# Antibody Fv variants against a bacterial GIY-YIG domain-containing protein

The starting design is an antibody Fv that sits against the helices, strands and C-terminal end of its target, a bacterial GIY-YIG domain-containing protein. All structures and binding effects described here are inferred by computation, not observed.

Target: MVWSLYILRCGDGTLYTGVATDVARRLGEHQAQGPKAAKYVRGRAPLELVHTREVGTRSEALKEEWRIKRLSRAQKEALLLV

Starting design: VH: QVQLVQSGAEVKKPGSSVKVSCKASGGSSRLPGASWVRQAPGQGLEWMGWINTVLNETNYAQKFQGRVIITADESSNTAYMELNSLKSEDTAVYYCAYKVALKIGGGPTPYSYELTIWGQGTMVTVSS VL: DIVLTQTPLSLPVSLGDQASISCRSSQSLLDLNGNNSLHWYLQKPGQSPKLLIYKASNRLSGVPDRFSGSGSGTDFTLKISRVEAEDLGVYFCSQDTVNGRATFGAGTKLELK

This is the structural model for those sequences.
């Protein structure tokens, strides 16, 4: 089972990074804004998918998610310009 | 306003390589990435690949996989496209381009990220 | 890769005419955000391509309202309600639906009769 990293732009301009085996399903859960949506994205609609990438194992995807989350504000803002 | 300035025209022999540079200026921050598109004389546009330095990723068109290397030097705000094993059909103008966040509809969000800023182009001629 | 087929390849017009350019995709360009990842560029002689329309129907700031884009899925159209001299050149559709991997149509040359 292949895990993907994905990045959302939230309505407040912030970026949310997550991992899933099915990005389309997970995006739908976030966009529904219900209990299946991540706490961070609830109340931050509209949500835009700005990046997806297949990573591999769950462990590898979580390591990459952690790396992306640690990026500086300037590096995170640069994601919006690429 | 970001501007992209490319290196000058080059004439190359078949079998050699070319490395075209693309320097971002007019902005205050690092170059996060670039896309490369070429156009043979009298022909259409052909995407070659992109680099995203924040994500540590490159992505190349299948046609160029194995011959193209796209890199970036953040300290100089410069992206590079190197094309190896040149053939006469590689004669083209090579463009770099940069994505800009654009609004969808009239509201503040969501955004689209599209190739809006283009370099002036670099003519590469491959002839014996 | 996704193939884009533009018609016509050459479009002779008189100034003031309406012009219509078609772009058909080998597969749907609808992305996960519900937008069609189809874009239109104009390239004037000796110049770099310039973005006109993004995500099928959104005009870039500064593009005149005589330009409009429409369509969904696989069939897309660019219309110019009244052609002006500055509109002459080659129009390309493009898509980048999957991982930003772009492809372009062959182009439509808008030229005077």
């Amino acid at each position: 089972m292949v895990w993907s990293l994905y990045i959302l732009r939230c309505g407040d301009g912030t970026l949310y990074t997550g991992v899933a085996t099915d990005v389309a399903r997970r995006l739908g859960e976030h966009q529904a804004q219900g209990p299946k949506a991540a706490k961070y994205v609830r109340g931050r609609a509209p949500l835009e998918l700005v990046h997806t990438r297949e990573v591999g194992t769950r462990s590898e995807a979580l390591k990459e998610e952690w790396r992306i989350k640690r990026l500086s504000r300037a590096q995170k803002e640069a994601l919006l310009l690429v | 306003q970001v501007q992209l300035v490319q290196s000058g025209a080059e004439v190359k022999k078949p079998g050699s390589s070319v490395k075209v540079s693309c320097k971002a200026s007019g902005g205050s921050s690092r170059l996060p990435g670039a896309s490369w598109v070429r156009q043979a004389p009298g022909q259409g546009l052909e995407w070659m690949g992109w680099i995203n330095t924040v994500l540590n990723e490159t992505n190349y068109a299948q046609k160029f996989q194995g011959r193209v290397i796209i890199t970036a030097d953040e300290s100089s705000n410069t992206a590079y496209m190197e094309l190896n094993s040149l053939k006469s059909e590689d004669t083209a103008v090579y463009y770099c381009a940069y994505k800009v966040a654009l609004k969808i509809g009239g509201g503040p969000t969501p955004y689209s990220y599209e190739l809006t800023i283009w370099g002036q182009g670099t003519m590469v001629t491959v002839s014996s | 890769d996704i193939v884009l087929t533009q018609t016509p390849l050459s479009l002779p017009v008189s100034l003031g005419d309406q012009a219509s350019i078609s772009c058909r995709s080998s597969q749907s360009l609808l992305d996960l955000n519900g937008n069609n990842s189809l874009h239109w560029y104009l390239q004037k002689p000796g110049q770099s391509p310039k973005l006109l329309i993004y995500k099928a129907s959104n005009r870039l700031s500064g593009v005149p309202d005589r330009f409009s884009g429409s369509g969904s899925g696989t069939d897309f159209t660019l219309k110019i309600s009244r052609v002006e001299a500055e509109d002459l050149g080659v129009y390309f559709c493009s898509q980048d639906t999957v991982n930003g991997r772009a492809t372009f149509g062959a182009g439509t040359k808008l030229e005077l009769k």

Numbering is sequential along each chain and follows no antibody scheme. Binder residues are marked VH or VL, and unmarked residues belong to the target.

In CDR-H2, VH Val54 and VH Leu55 rest on Leu79, and VH Glu57 pairs with Arg53. In CDR-H3, VH Lys99 lies along Leu81 and Val82, and VH Tyr113 covers Val50 and Leu80. CDR-L1 meets Leu49 through VL Leu32 and VL Asn33. Each round mutates the best design so far, the parent, and is compared with it.

1. The binder receives glutamate in place of VH Asn56, threonine in place of VH Glu57 and tyrosine in place of VL Val98. The predicted outcome is improved binding. VH Glu56 forms a salt bridge with Arg67, which the asparagine only grazes. VH Thr57 stays against Arg53 but gives up the salt bridge there and a hydrogen bond to His51. In CDR-L3, VL Tyr98 reaches Thr52, whereas valine has no lasting contact. Their contributions cannot be separated here, and all three are carried forward.

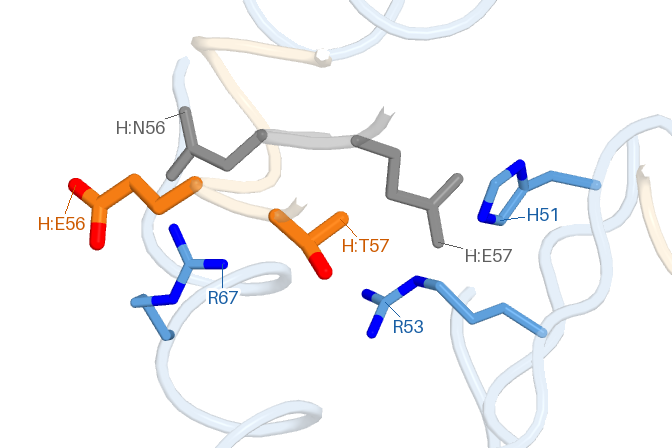
Threonine in place of VH Glu57 and glutamate in place of VH Asn56, with old side chains gray, new ones orange, and target His51, Arg53 and Arg67 blue. The close-ups each come from a single predicted structure, whose polar contacts are dashed; the discussion ignores those that don't recur across predictions.

2. The variant with methionine in place of VH Asn52 and leucine in place of VH Tyr111 is expected to gain affinity. VH Met52 trades a hydrogen bond to the Leu79 backbone for packing against His51 and Leu79, while keeping Val82. VH Leu111, in CDR-H3, loses a backbone hydrogen bond to Glu48. A flexible nonpolar side chain plausibly suits the Leu79 patch, though neither mutation is tested alone. Both are kept.

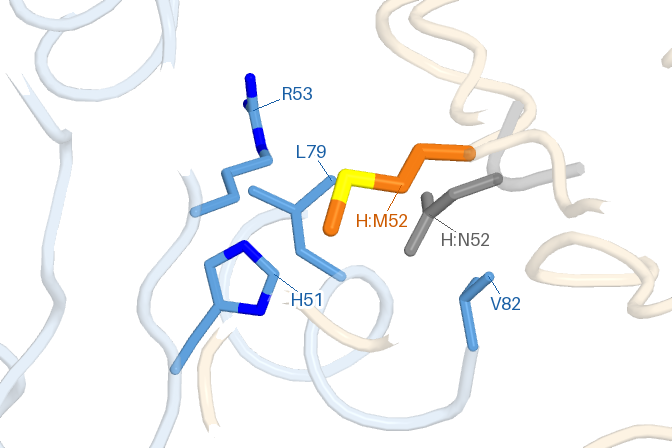
Methionine in place of VH Asn52, with target His51, Arg53, Leu79 and Val82.

3. Consider glutamate in place of VH Thr57 with isoleucine in place of VL Leu32. The pair greatly hurts modelled binding. In the parent, VH Thr57 now hydrogen-bonds to Glu64. Glutamate brings a like charge beside that residue, which may outweigh its new salt bridge with Arg67, and VH Leu55 loses its backbone bond to Arg67. VL Ile32 retains leucine's contacts with Ala24, Leu27 and Leu49. The parent stands.

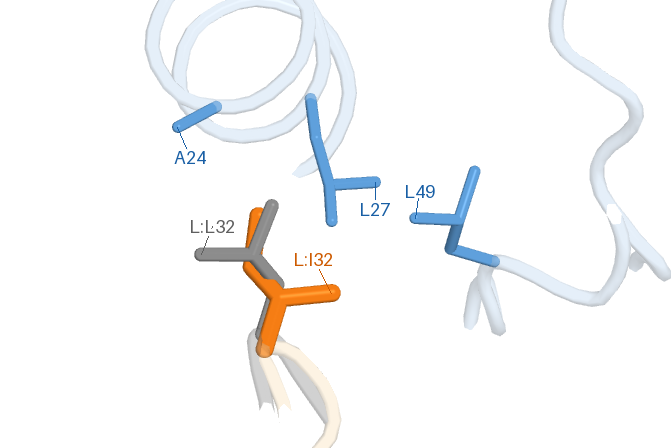
Isoleucine in place of VL Leu32, with target Ala24, Leu27 and Leu49.

4. Valine is restored in place of VL Tyr98. The computed outcome is essentially no change in binding. Tyrosine lies against Leu49 and Thr52 and shares a backbone hydrogen bond with the latter, while valine makes no persistent contact. The contacts do not explain why this costs so little. Tyrosine stays.

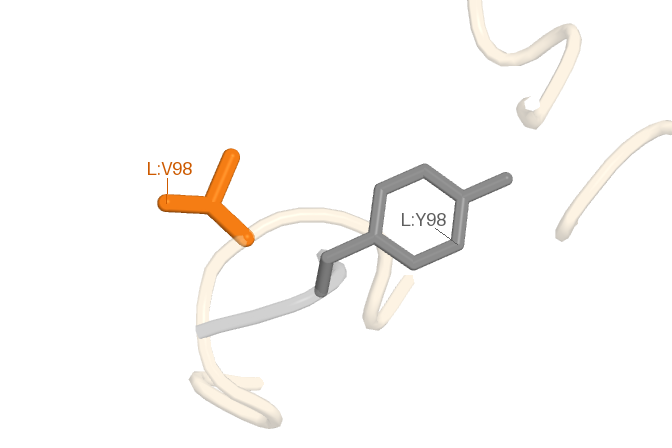
Valine in place of VL Tyr98, with the parent superimposed on the variant's pose.

5. The variant with proline in place of VH Ala101 and tyrosine in place of VL Asn35 is predicted to gain affinity. Like alanine, VH Pro101 only brushes Leu81, and neither residue at VL position 35, in CDR-L1, steadily engages the target. The contacts leave the gain unexplained, although proline may stiffen CDR-H3. Both mutations enter the parent.

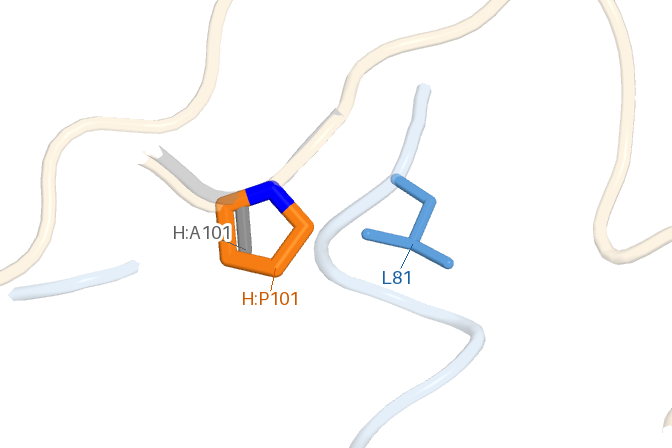
Proline in place of VH Ala101, with target Leu81.

6. Consider proline in place of VH Ile51, serine in place of VH Tyr113 and glutamine in place of VL Leu32. Together they severely hurt predicted binding. The variant cannot be placed reliably, so its contacts are unknown. In the parent, VH Tyr113 hydrogen-bonds to Arg9 and covers Val50, Leu80 and Leu81, VL Leu32 occupies a nonpolar patch, and VH Ile51 grazes Val82. Lost packing or a backbone distorted by proline could be responsible. None is kept.

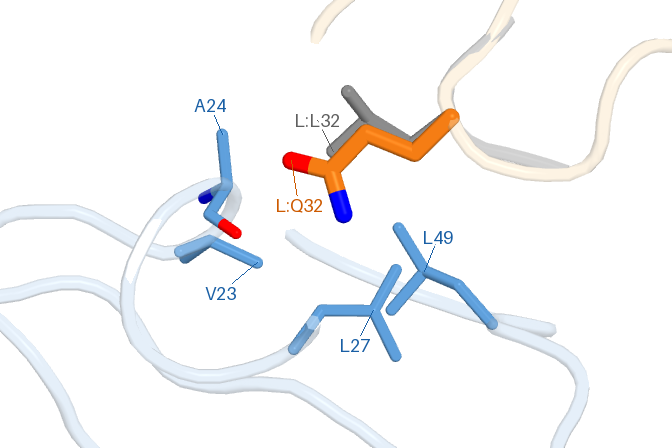
Glutamine in place of VL Leu32, superimposed on the parent's pose, with target Val23, Ala24, Leu27 and Leu49.

7. The binder receives leucine in place of VH Met52 and proline in place of VL Leu32. The modelled outcome is a decline in binding. VH Leu52 holds Leu79 and Val82 but misses His51, and VL Pro32 keeps Leu49 but leaves Ala24 and Leu27. Shorter reach at either site may account for the loss, and both are discarded.

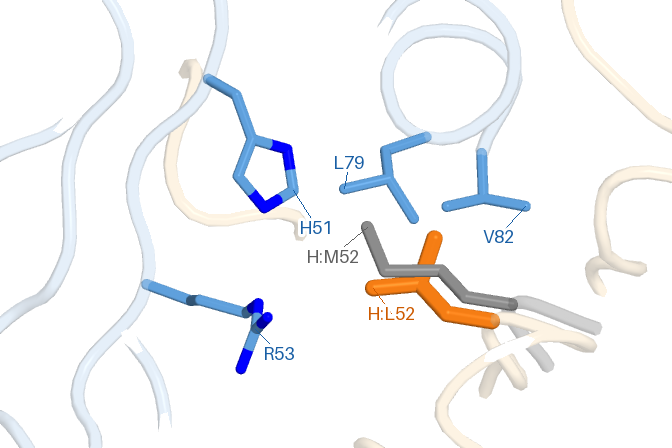
Leucine in place of VH Met52, with target His51, Arg53, Leu79 and Val82.

8. The variant with alanine in place of VH Tyr113 and isoleucine in place of VL Leu32 is expected to lose much affinity. Alanine retains only Leu81, giving up Arg9, Val50 and Leu80. Hydrogen bonds from VH Thr57 to Glu64 and from VH Lys99 to Leu81 also disappear. VL Ile32 again preserves leucine's contacts, making alanine the likelier cause. The parent is unchanged.

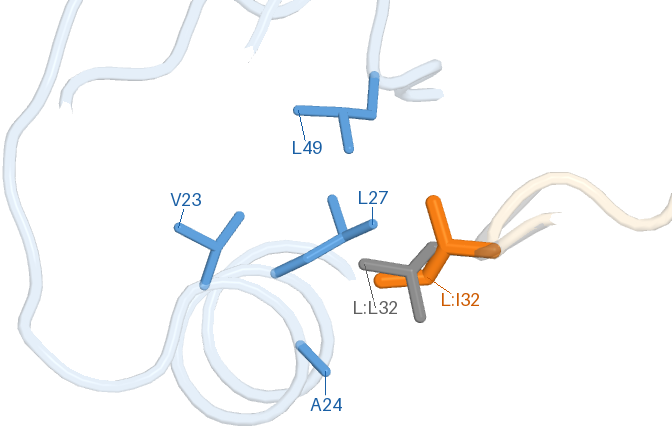
Isoleucine in place of VL Leu32, with target Val23, Ala24, Leu27 and Leu49.

9. Consider methionine in place of VH Tyr113. By itself, it greatly hurts computed binding. Methionine still touches Leu80 and Leu81 but loses Val50 and the hydrogen bond to Arg9. Nonpolar character thus appears insufficient at a site that seems to use both tyrosine's broad ring and its hydroxyl. Tyrosine is retained.

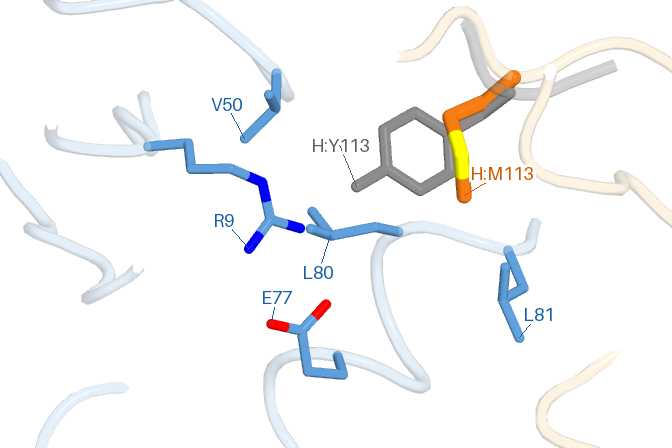
Methionine in place of VH Tyr113, with target Arg9, Val50, Glu77, Leu80 and Leu81.

10. Lysine goes in place of VH Tyr98, in CDR-H3, and isoleucine in place of VL Leu32. The predicted outcome is weaker binding. Tyrosine rests on Leu81, which lysine scarcely reaches, and a charged side chain is probably a poor partner for that leucine. VL Ile32 keeps the same neighbours but is never tested alone, so it may share the cost. Neither is adopted.

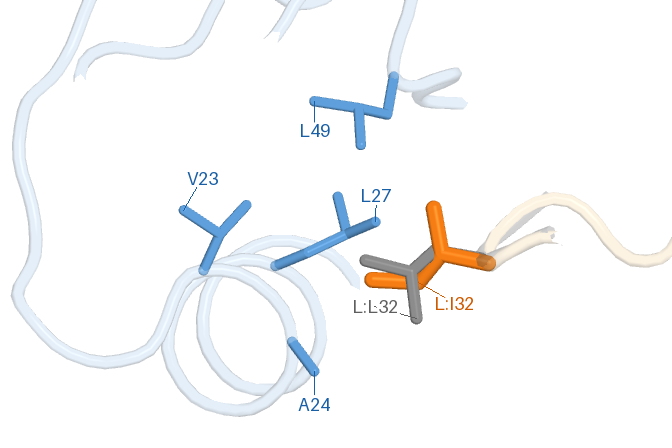
Isoleucine in place of VL Leu32, beside target Val23, Ala24, Leu27 and Leu49.

11. The variant with aspartate in place of VL Thr97 is predicted to gain affinity. Threonine has no stable contact and aspartate merely grazes Thr52, so the benefit is probably indirect. Neighbouring VL Tyr98 regains its backbone hydrogen bond with Thr52, and VH Trp50 picks up His51, suggesting a better seated CDR-L3. The mutation is carried forward.

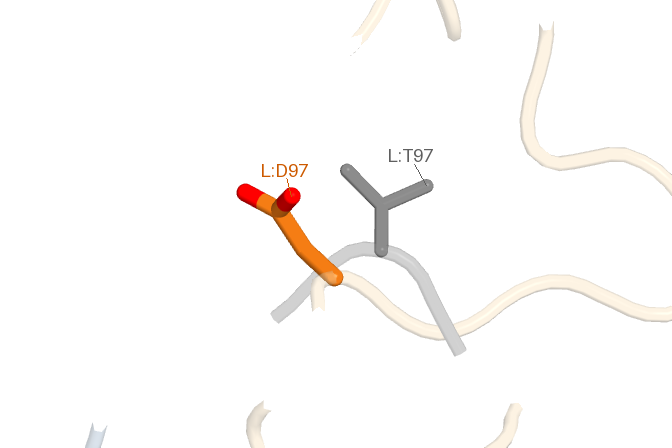
Aspartate in place of VL Thr97.

12. Consider valine in place of VL Tyr98 on this newer parent. It hurts modelled binding. Tyrosine here lies along Leu49, Val50 and His51, with backbone hydrogen bonds to His51 and Thr52, whereas valine touches only Thr52. The contrast with round 4 suggests that tyrosine matters more once the loop engages this strand more fully. The parent stands.

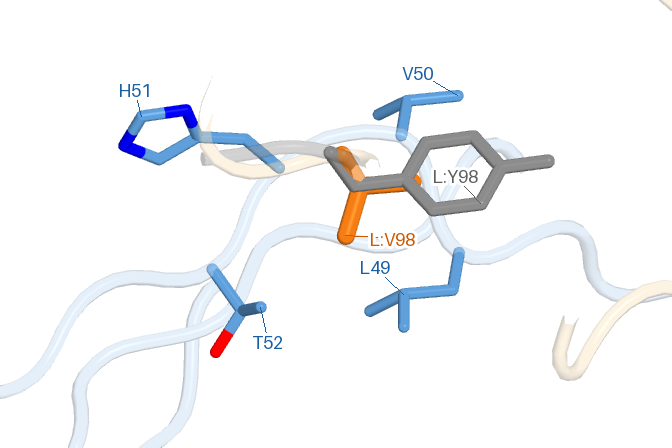
Valine in place of VL Tyr98, with target Leu49, Val50, His51 and Thr52.

13. The binder receives asparagine in place of VL Asp97. The computed outcome is about the same binding. Asparagine also skims Thr52, although VH Trp50 and VL Tyr98 lose their packing against His51. Neither that packing nor the negative charge therefore seems essential to the gain in round 11. Aspartate stays.

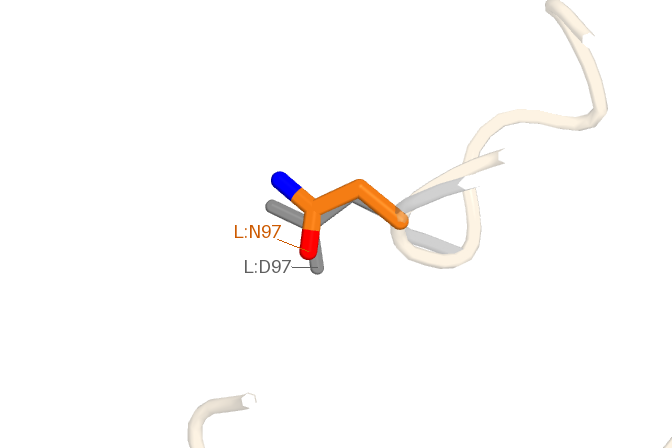
Asparagine in place of VL Asp97.

14. The variant with aspartate in place of VH Met52, serine in place of VH Thr57 and histidine in place of VL Tyr98 is expected to lose affinity sharply. VH Asp52 loses His51 and sets a charge against nonpolar Leu79 and Val82. VH Ser57 lacks threonine's hydrogen bonds to Glu64 and Arg67. VL His98 bonds to the Leu49 backbone but forfeits Val50 and the bonds to His51 and Thr52. Any of these may contribute, and none is kept.

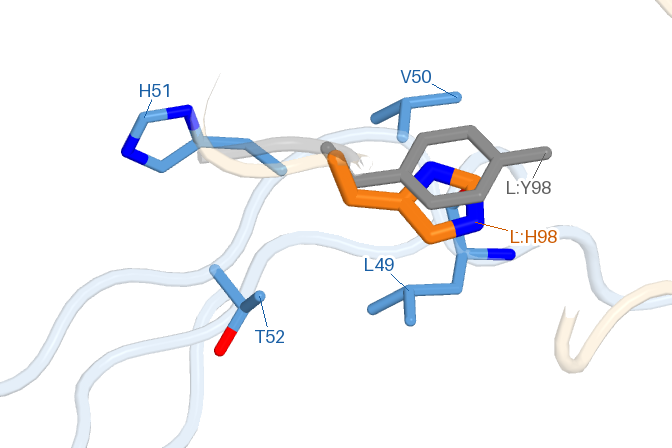
Histidine in place of VL Tyr98, with target Leu49, Val50, His51 and Thr52.

15. Consider histidine in place of VL Tyr35 with aspartate in place of VL Tyr98. The pair greatly hurts predicted binding. VL Tyr35 hydrogen-bonds to Glu48 in this parent, and histidine preserves that bond. VL Asp98 touches only Thr52 and loses both backbone bonds, making it the more likely cause. Both are discarded.

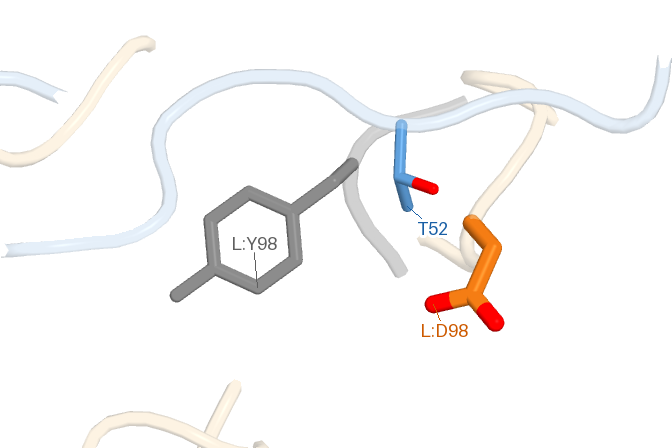
Aspartate in place of VL Tyr98, with target Thr52 and the parent superimposed on the variant's pose.

The best design is that of round 11. It differs from the start by VH Met52, VH Glu56, VH Thr57, VH Pro101, VH Leu111, VL Tyr35, VL Asp97 and VL Tyr98. Its interface is modelled with confidence, and its predicted binding is far better than that of the start.

Final design: VH: QVQLVQSGAEVKKPGSSVKVSCKASGGSSRLPGASWVRQAPGQGLEWMGWIMTVLETTNYAQKFQGRVIITADESSNTAYMELNSLKSEDTAVYYCAYKVPLKIGGGPTPLSYELTIWGQGTMVTVSS VL: DIVLTQTPLSLPVSLGDQASISCRSSQSLLDLNGYNSLHWYLQKPGQSPKLLIYKASNRLSGVPDRFSGSGSGTDFTLKISRVEAEDLGVYFCSQDDYNGRATFGAGTKLELK

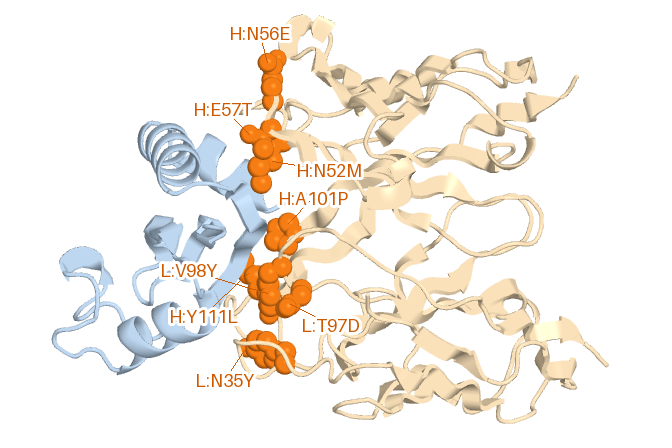
The whole final complex, with the target pale blue, the binder pale orange, and side chains that differ from the start as orange spheres.

Against this target, the predictions favor nonpolar packing edged by hydrogen bonds. The clearest preference is for VH Tyr113, which spans Val50, Leu80 and Leu81 while bonding to Arg9. In the final setting they also favor VL Tyr98 along the strand from Leu49 to Thr52, with aspartate or asparagine at VL position 97. Combined mutations lend less direct support to VH Met52 between His51 and Leu79, VH Thr57 beside Glu64 and Arg67, VH Tyr98 on Leu81, and VL Leu32 on Ala24, Leu27 and Leu49. The predictions weigh against replacing these tyrosines with smaller or charged side chains, shortening the reach of VH Met52 or VL Leu32, and placing a negative charge beside Glu64 or on the Leu79 patch.